User: The target is the DUF1499 domain-containing protein from Nocardioides.

Target sequence: MASRARNEFDVPASPAAVTDAVQRVVHDQGHRPVGQSPDGLQLAFVTKKTAFTWELETSVLITPTPQGSHVTIDLDTQPGRPKALLDGRKNKKAAQRLADEIQAALA

Starting nanobody: QVQLQESGGGLVQPGGSLRLSCAASGSSSRGLTMGWYRQAPGKQREPVAISLFRRFGTYAEPVKGRFTISRDNAQNKVYLQMNSLKPEDTAVYYCWLNPFREPPASWGQGTQVTVSS

The predicted pose of the binder on its target:
Amino acid sequence: MASRARNEFDVPASPAAVTDAVQRVVHDQGHRPVGQSPDGLQLAFVTKKTAFTWELETSVLITPTPQGSHVTIDLDTQPGRPKALLDGRKNKKAAQRLADEIQAALA
Amino acid sequence: QVQLQESGGGLVQPGGSLRLSCAASGSSSRGLTMGWYRQAPGKQREPVAISLFRRFGTYAEPVKGRFTISRDNAQNKVYLQMNSLKPEDTAVYYCWLNPFREPPASWGQGTQVTVSS
Repeated sequence: MASRARNEFDVPASPAAVTDAVQRVVHDQGHRPVGQSPDGLQLAFVTKKTAFTWELETSVLITPTPQGSHVTIDLDTQPGRPKALLDGRKNKKAAQRLADEIQAALA
Repeated sequence: QVQLQESGGGLVQPGGSLRLSCAASGSSSRGLTMGWYRQAPGKQREPVAISLFRRFGTYAEPVKGRFTISRDNAQNKVYLQMNSLKPEDTAVYYCWLNPFREPPASWGQGTQVTVSS
């Protein structure tokens, strides 16, 4: 069963504003930053473990568009864990929650 | 201080393939996030692919299914396999590496990819 999840969305915010929003979400949610590209349009972090979710290895790619930015989120559980039947569903929900948090931070 | 050297670019016909490589020298790049950008004539530098934790890549929409990022940690190299190349892929390609717990590395010099008949 595949556990990797992806979410994509467009926003009318500049790529720099989206980078700032992602960084704030990472900080405010207690996620662990792992790295980012020099201009901040490619970011990597590990999400904080909760009672219901494991740490997720997460990448965010921000692509400039004429109307603002396109954001791509990919995440997955660590590869050494036994896969649970619901990992794909949980990870899809986690990607959606992260997308919602980023969009809320852009307000 | 990490120094980056991109290579493997060249002139190729549409539909062709190229494999770009990026060698890092100086300090260790163990456990790093790494990626590729490109800059076409008259355009801003844009993200192409990011590799996370050795296991998967995230790709910009125009290259999905055609490009694959990979790495060789023993040789301290990262690669971009580019298949089914199109004229729109013509650009200078840059790699980047983010050393663990340090500021992002500066851009390398890039390698030119030209897709033309």

All structures and effects on binding are computed predictions, untested by experiment.

What do the binder swaps I50→Y, F56→H and W96→F do?

Expert: I50 touches target Q42 and S59, F56 meets target R4, L75 and D76, and W96 lies along target Q36 to P38, hydrogen-bonding to Q42. The design ranks far worse than the start, which remains the parent. No reliable pose emerges to explain why.

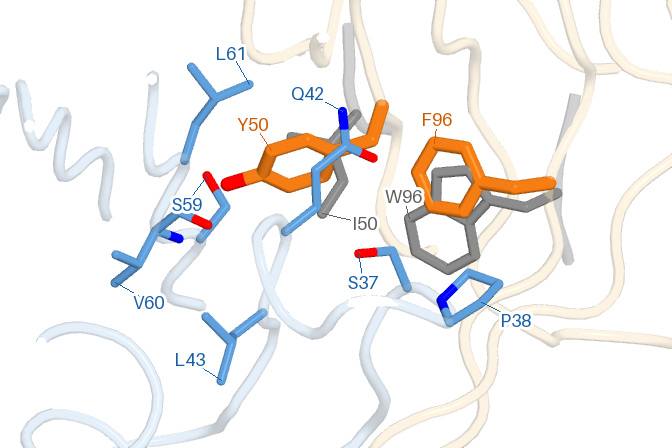
I50→Y and W96→F overlaid on the parent's pose near target P38, Q42 and S59, with old side chains gray, new ones orange and target residues blue. In every panel, a dashed line is a polar contact in that particular model; the discussion ignores those that don't recur across predictions.

User: What about F53→N with T58→Y?

Expert: F53 rests against target V34, V46 and E57, while T58 hydrogen-bonds to target S59 and D74. The predicted effect is strongly negative. The binder's placement is uncertain, so lost nonpolar contact and crowding by tyrosine are only guesses.

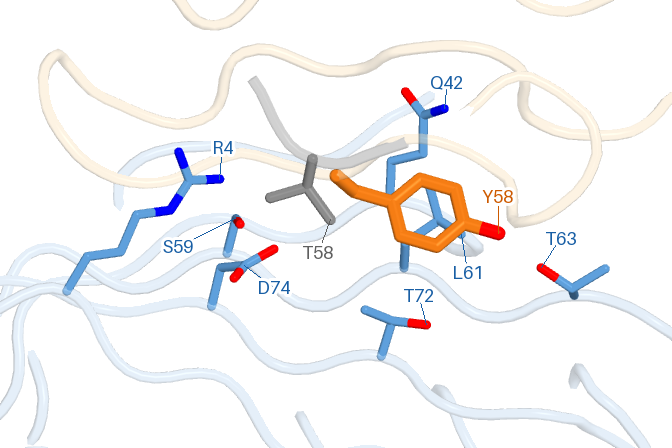
T58→Y overlaid on the parent's pose near target S59, L61 and D74.

User: And F53→L, F56→I and T58→I?

Expert: The two rings touch target residues including V46 and R4, and T58 bonds to target S59 and D74. This design ranks worse. It has no dependable pose, though losing the rings or the hydroxyl may matter.

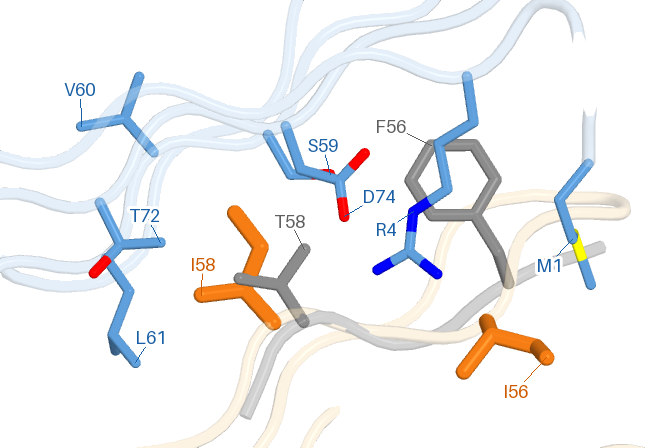
T58→I and F56→I near target R4, S59 and D74.

User: How do V, N and F fare in T33→V, F100→N and R101→F?

Expert: T33 touches target A44, while binder F100 and R101 have no stable partners. The swaps are predicted to strengthen binding, and this design becomes the parent.

The pose shifts. F101 nestles among target Q23, V26, P33, G35, Q36, L43 and F45. N100 forms backbone-to-backbone hydrogen bonds with target V34 and G35, which V33 also touches. A ring plausibly suits that largely nonpolar pocket better than arginine, although no swap is tested alone.

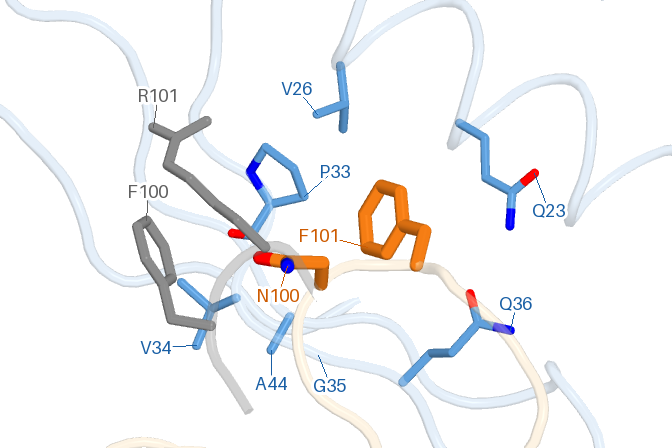
R101→F and F100→N near target V26, P33 and V34, with the old binder overlaid on the new pose.

User: What happens with I50→L, R55→W and F101→L?

Expert: I50 touches target Q42, R55 forms salt bridges with target E57 and D76, and F101 fills the pocket. The design ranks far worse. L50 keeps its contact and W55 hydrogen-bonds to target E57, but L101 reaches only target P33. The emptier pocket probably hurts, perhaps alongside the lost charge pairing.

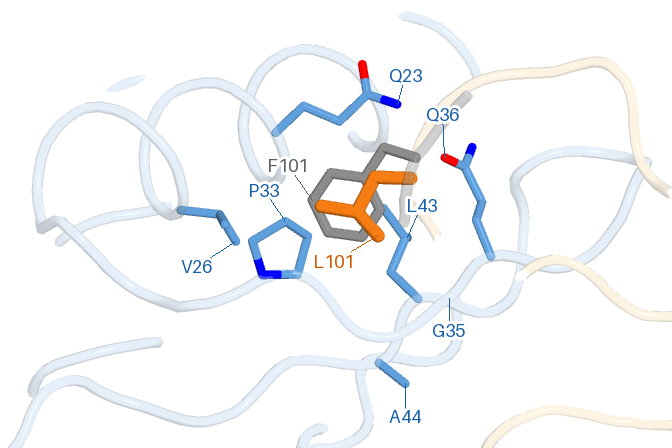
F101→L near target V26, P33 and L43.

User: And V33→A with L52→F?

Expert: V33 touches target V34 and G35, and L52 touches target Q42 and A44. The ranking is about the same, so the parent stays. A33 retains only target G35, while F52 adds target L43. Both swaps may be tolerated, or their effects may cancel.

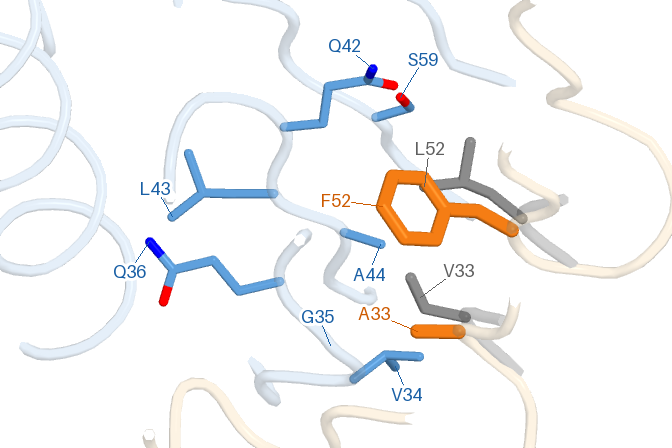
L52→F and V33→A near target G35, Q42 and A44.

User: What about M34→V and A105→H?

Expert: Binder M34 has no lasting contact, and A105 touches target P38. The predicted effect is neutral. Neither new residue engages the target steadily, suggesting that the alanine's contact is dispensable.

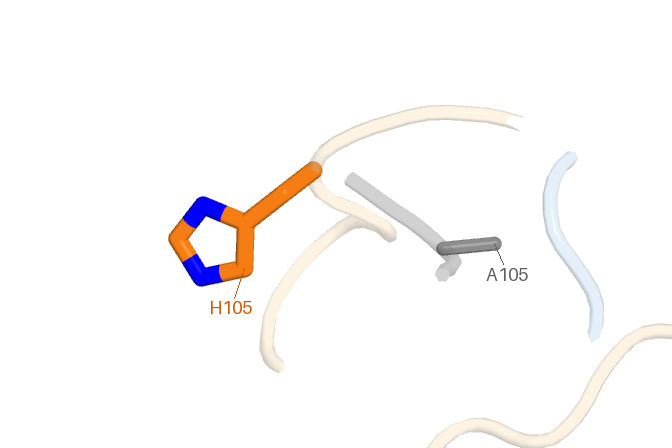
A105→H with the old binder overlaid on the new pose and no target residue near enough to draw.

User: How about L52→I, F101→M and A105→L?

Expert: L52 meets target Q42 and A44, F101 occupies the pocket, and A105 meets target P38. Predicted binding is essentially unchanged. I52 adds target S59, L105 loses contact, and M101 keeps target Q23, P33, G35 and L43. Long, flexible methionine seems to fill the pocket better than branched leucine.

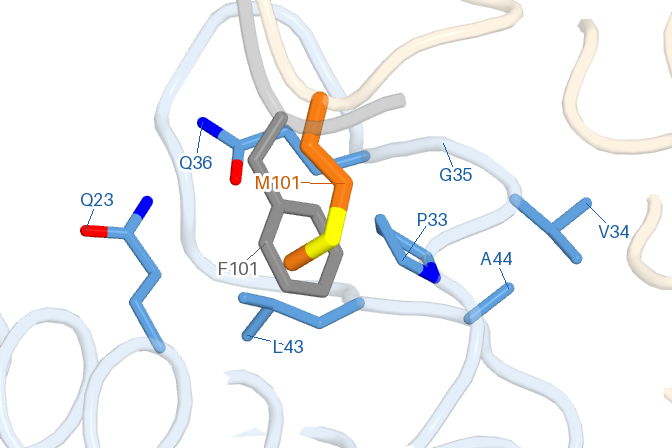
F101→M near target Q23, P33 and L43.

User: What do L52→Y, R55→N and A105→M do?

Expert: L52 sits on target Q42 and A44, R55 pairs with target E57 and D76, and A105 touches target P38. The predicted effect is negative. Y52 adds target S59, N55 merely grazes target P79, and M105 has no steady partner. The missing salt bridges may matter in this combination, but so could the tyrosine.

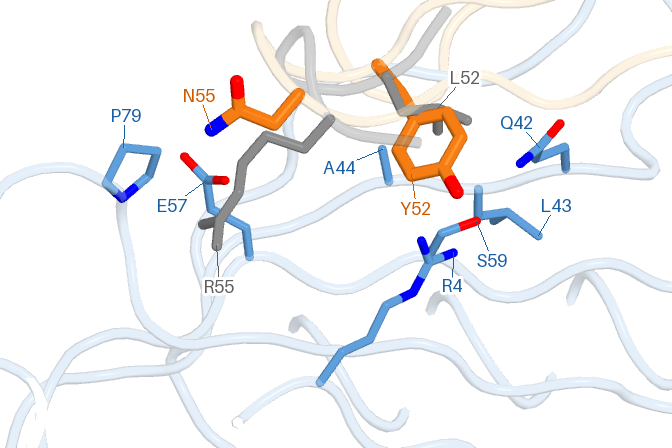
R55→N and L52→Y near target Q42, E57 and P79.

User: And L32→Y with V33→F?

Expert: Both old CDR1 residues touch target V34, and V33 also meets target G35. The pair is predicted to weaken binding. Y32 keeps its contact, while F33 spreads onto target Q36, S37, Q42 and A44. Binder W96 loses target Q36, so the new phenylalanine may crowd it.

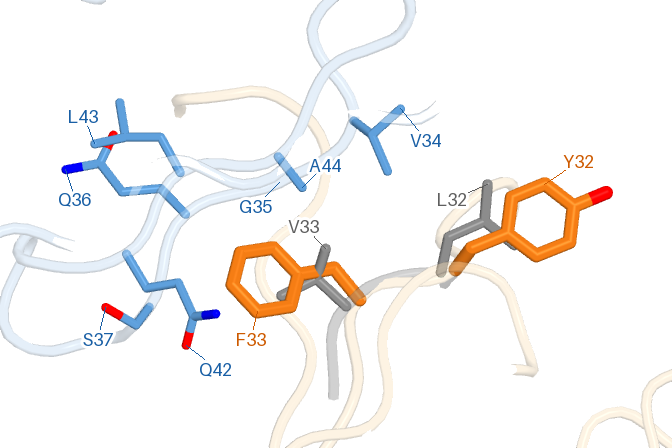
V33→F and L32→Y near target V34, Q36 and Q42.

User: What about L32→V, L52→H and F56→L?

Expert: L32 touches target V34, L52 target Q42 and A44, and F56 target R4. This design ranks far worse. V32 nearly loses contact, H52 hydrogen-bonds to target Q42 but leaves A44, and L56 keeps target R4. Binder R55 also loses its bridge to target E57. Poorer nonpolar packing may unsettle CDR2.

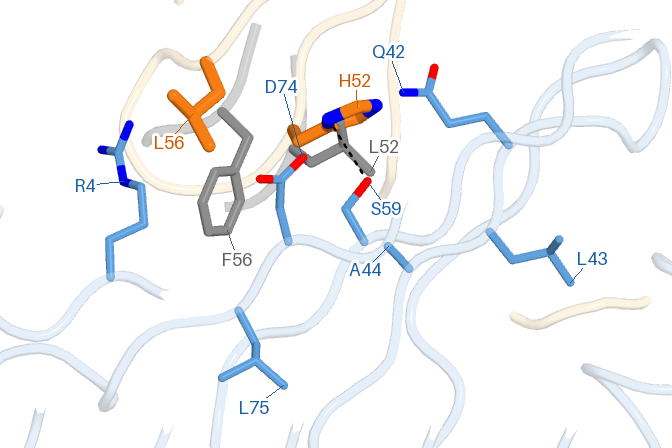
L52→H and F56→L near target R4, Q42 and S59.

User: How do I50→F, R55→I and A105→V fare?

Expert: I50 contacts target Q42, R55 bridges to target E57 and D76, and A105 contacts target P38. The design ranks worse. In a shifted pose, F50 adds target L43 and S59, I55 touches only target P79, and V105 skims target P38. Extra bulk at binder position 50 or the lost charge could contribute.

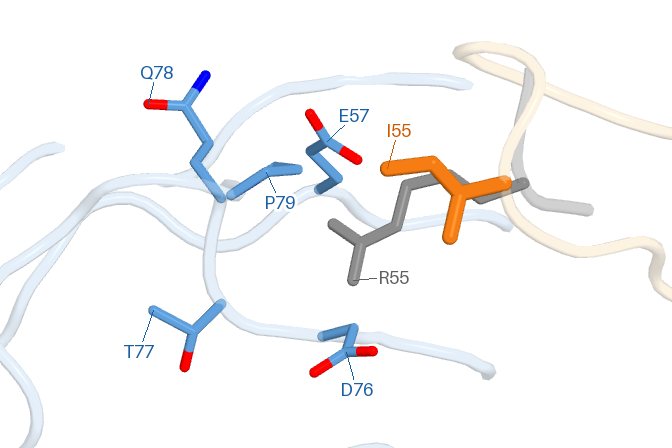
R55→I near target E57, D76 and P79.

User: What happens with G31→E and P99→R?

Expert: G31 has no stable target contact, and P99 only brushes target V34 and G35. The predicted effect is strongly positive, making this the new parent. E31 forms a salt bridge with target R32 and rests on target V34, while R99 stays as marginal as the proline. The new charge pair is the likelier cause, though it is not isolated.

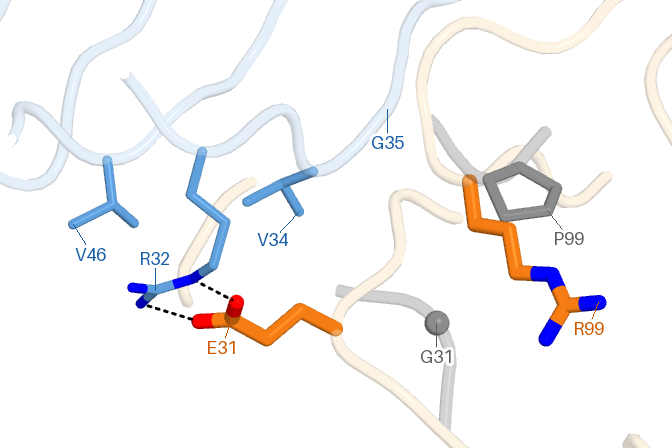
G31→E and P99→R near target R32, V34 and G35, with the old binder overlaid on the new pose.

User: And F53→Y, R55→Y and R99→D?

Expert: F53 covers target V34, A44 to V46, E57 and T58, R55 pairs with target E57 and D76, and R99 grazes target V34 and G35. These swaps are predicted to weaken binding. Y53 loses target A44, F45 and T58, Y55 meets target E57 without a salt bridge, and D99 hardly makes contact. The hydroxyl at binder position 53 may fit poorly on that mostly nonpolar patch.

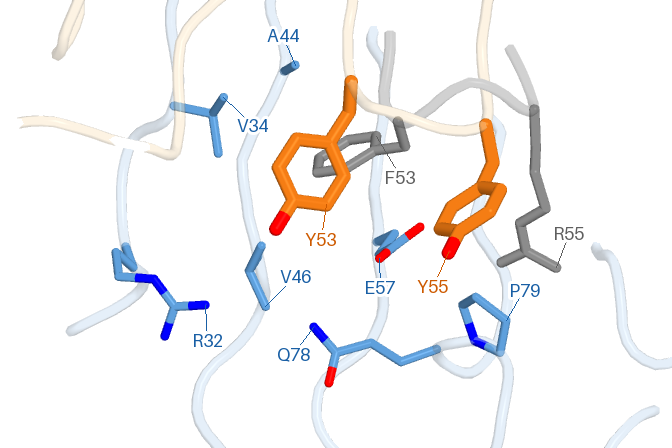
F53→Y and R55→Y near target V46, E57 and P79.

User: What about R99→H with F101→Q?

Expert: R99 skims target V34 and G35, while F101 fills the pocket. The design ranks far worse. H99 has no steady contact, and Q101 retains only target P33 and G35. Polar glutamine probably cannot replace the ring against target V26, L43 and F45.

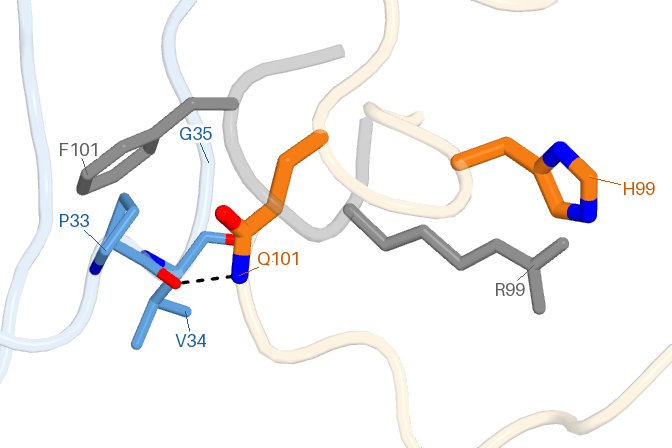
F101→Q and R99→H near target P33, V34 and G35, with the old binder overlaid on the new pose.

User: How about R55→N and R99→L?

Expert: R55 bridges to target E57 and D76, and R99 brushes target V34 and G35. The ranking hardly moves, and the parent stays. N55 loses steady contact and L99 remains peripheral. The salt bridges therefore appear dispensable in this parent, unless leucine compensates in a way the contacts do not show.

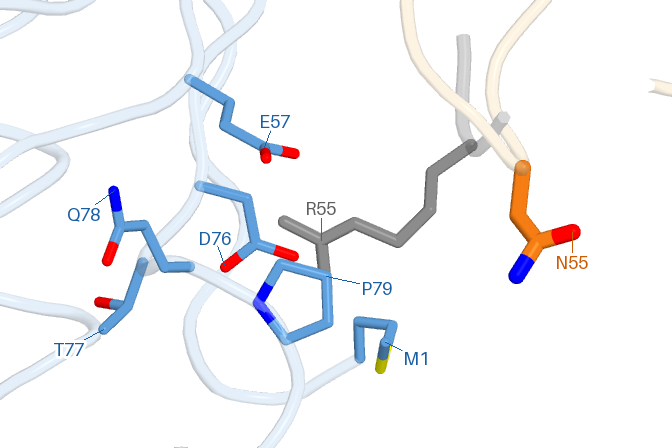
R55→N near target E57, D76 and T77.

User: And L52→F with F56→Y?

Expert: L52 touches target Q42 and A44, and F56 now lies against target R4, E57, S59, D74 and L75. The predicted effect is negligible. F52 keeps the same partners, while Y56 makes only glancing contacts. The contacts do not explain why that loss costs so little.

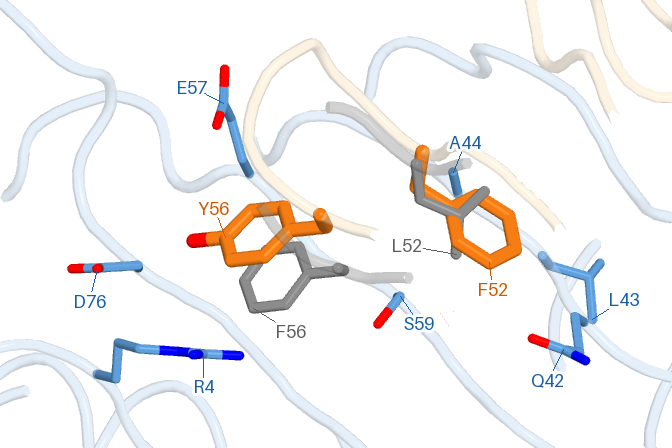
F56→Y and L52→F near target R4, Q42 and A44.

User: What do F53→L, N98→L and F101→N do?

Expert: F53 covers the patch around target V46, N98 hydrogen-bonds to the backbone of target Q36, and F101 occupies the pocket. The predicted effect is strongly negative. The pose shifts, L53 and N101 lose steady contact, and L98 touches target G35 without the bond. Removing both rings likely strips away important packing.

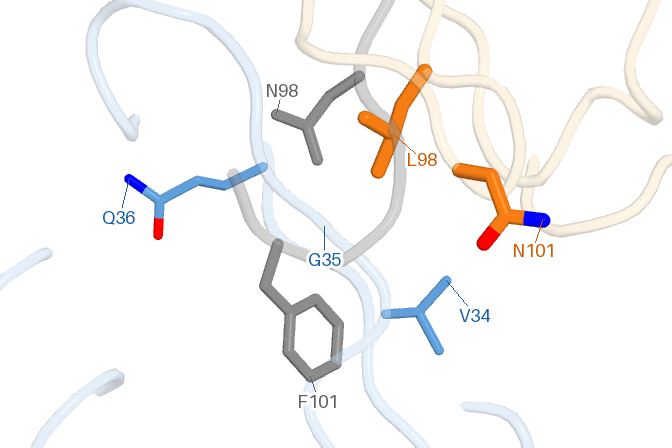
F101→N and N98→L near target V34, G35 and Q36, with the old binder overlaid on the new pose.

User: What about R55→F and N98→Q?

Expert: R55 pairs with target E57 and D76, and N98 bonds to the target Q36 backbone. This design ranks far worse. F55 lies against both acidic residues, and Q98 still bonds to target Q36, but no longer to its backbone. Covering charges with a nonpolar ring may be costly, as may lengthening the amide side chain.

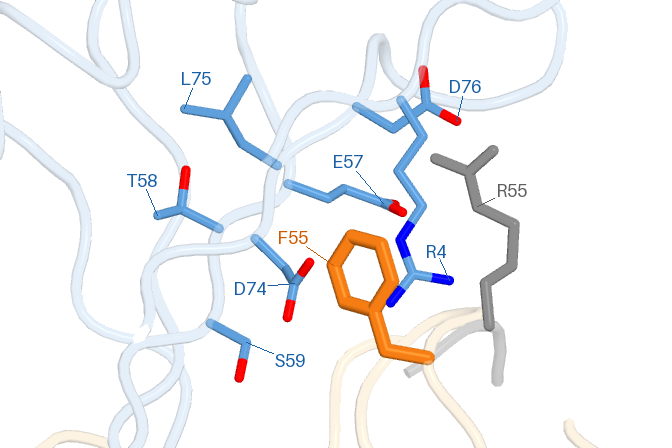
R55→F near target R4, E57 and D76.

User: Which design ranks best overall, and what does this target want?

Expert: The best carries G31→E, T33→V, P99→R, F100→N and R101→F. It ranks far better than the start, with a confidently predicted interface.

Final sequence: QVQLQESGGGLVQPGGSLRLSCAASGSSSRELVMGWYRQAPGKQREPVAISLFRRFGTYAEPVKGRFTISRDNAQNKVYLQMNSLKPEDTAVYYCWLNRNFEPPASWGQGTQVTVSS

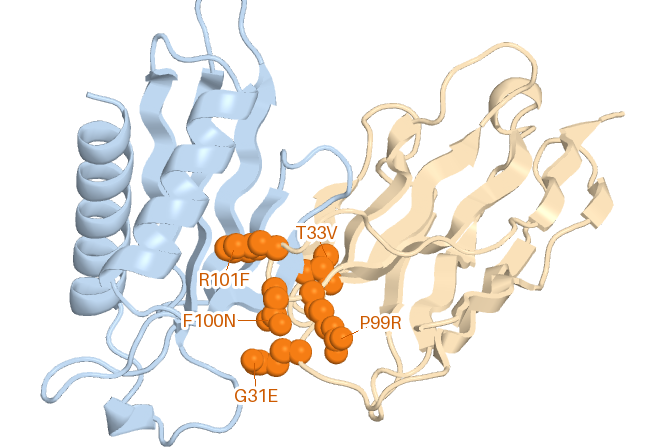
The final complex, with the target pale blue, the binder pale orange and side chains that differ from the start as orange spheres.

The predictions favor a large nonpolar side chain at binder position 101, in the pocket lined by target V26, P33, L43 and F45. Phenylalanine fits and methionine appears tolerated. They also favor glutamate at binder position 31 facing target R32, and phenylalanine at binder position 53 over target V34 and A44 to V46. Binder N98 and N100 hydrogen-bond to the target backbone, the latter through its own backbone, while binder Y37, W96 and W107 gather around target P38.

On the binder, small residues suit position 33, nonpolar ones suit 52, and 105 is permissive. R55 complements target E57 and D76, though asparagine can be tolerated there.

Because the swaps come in groups, the warnings are inferences: avoid leucine or polar residues at binder position 101, a bulky ring at 33, aromatic or nonpolar residues at 55, and replacements for binder I50, F53 or N98.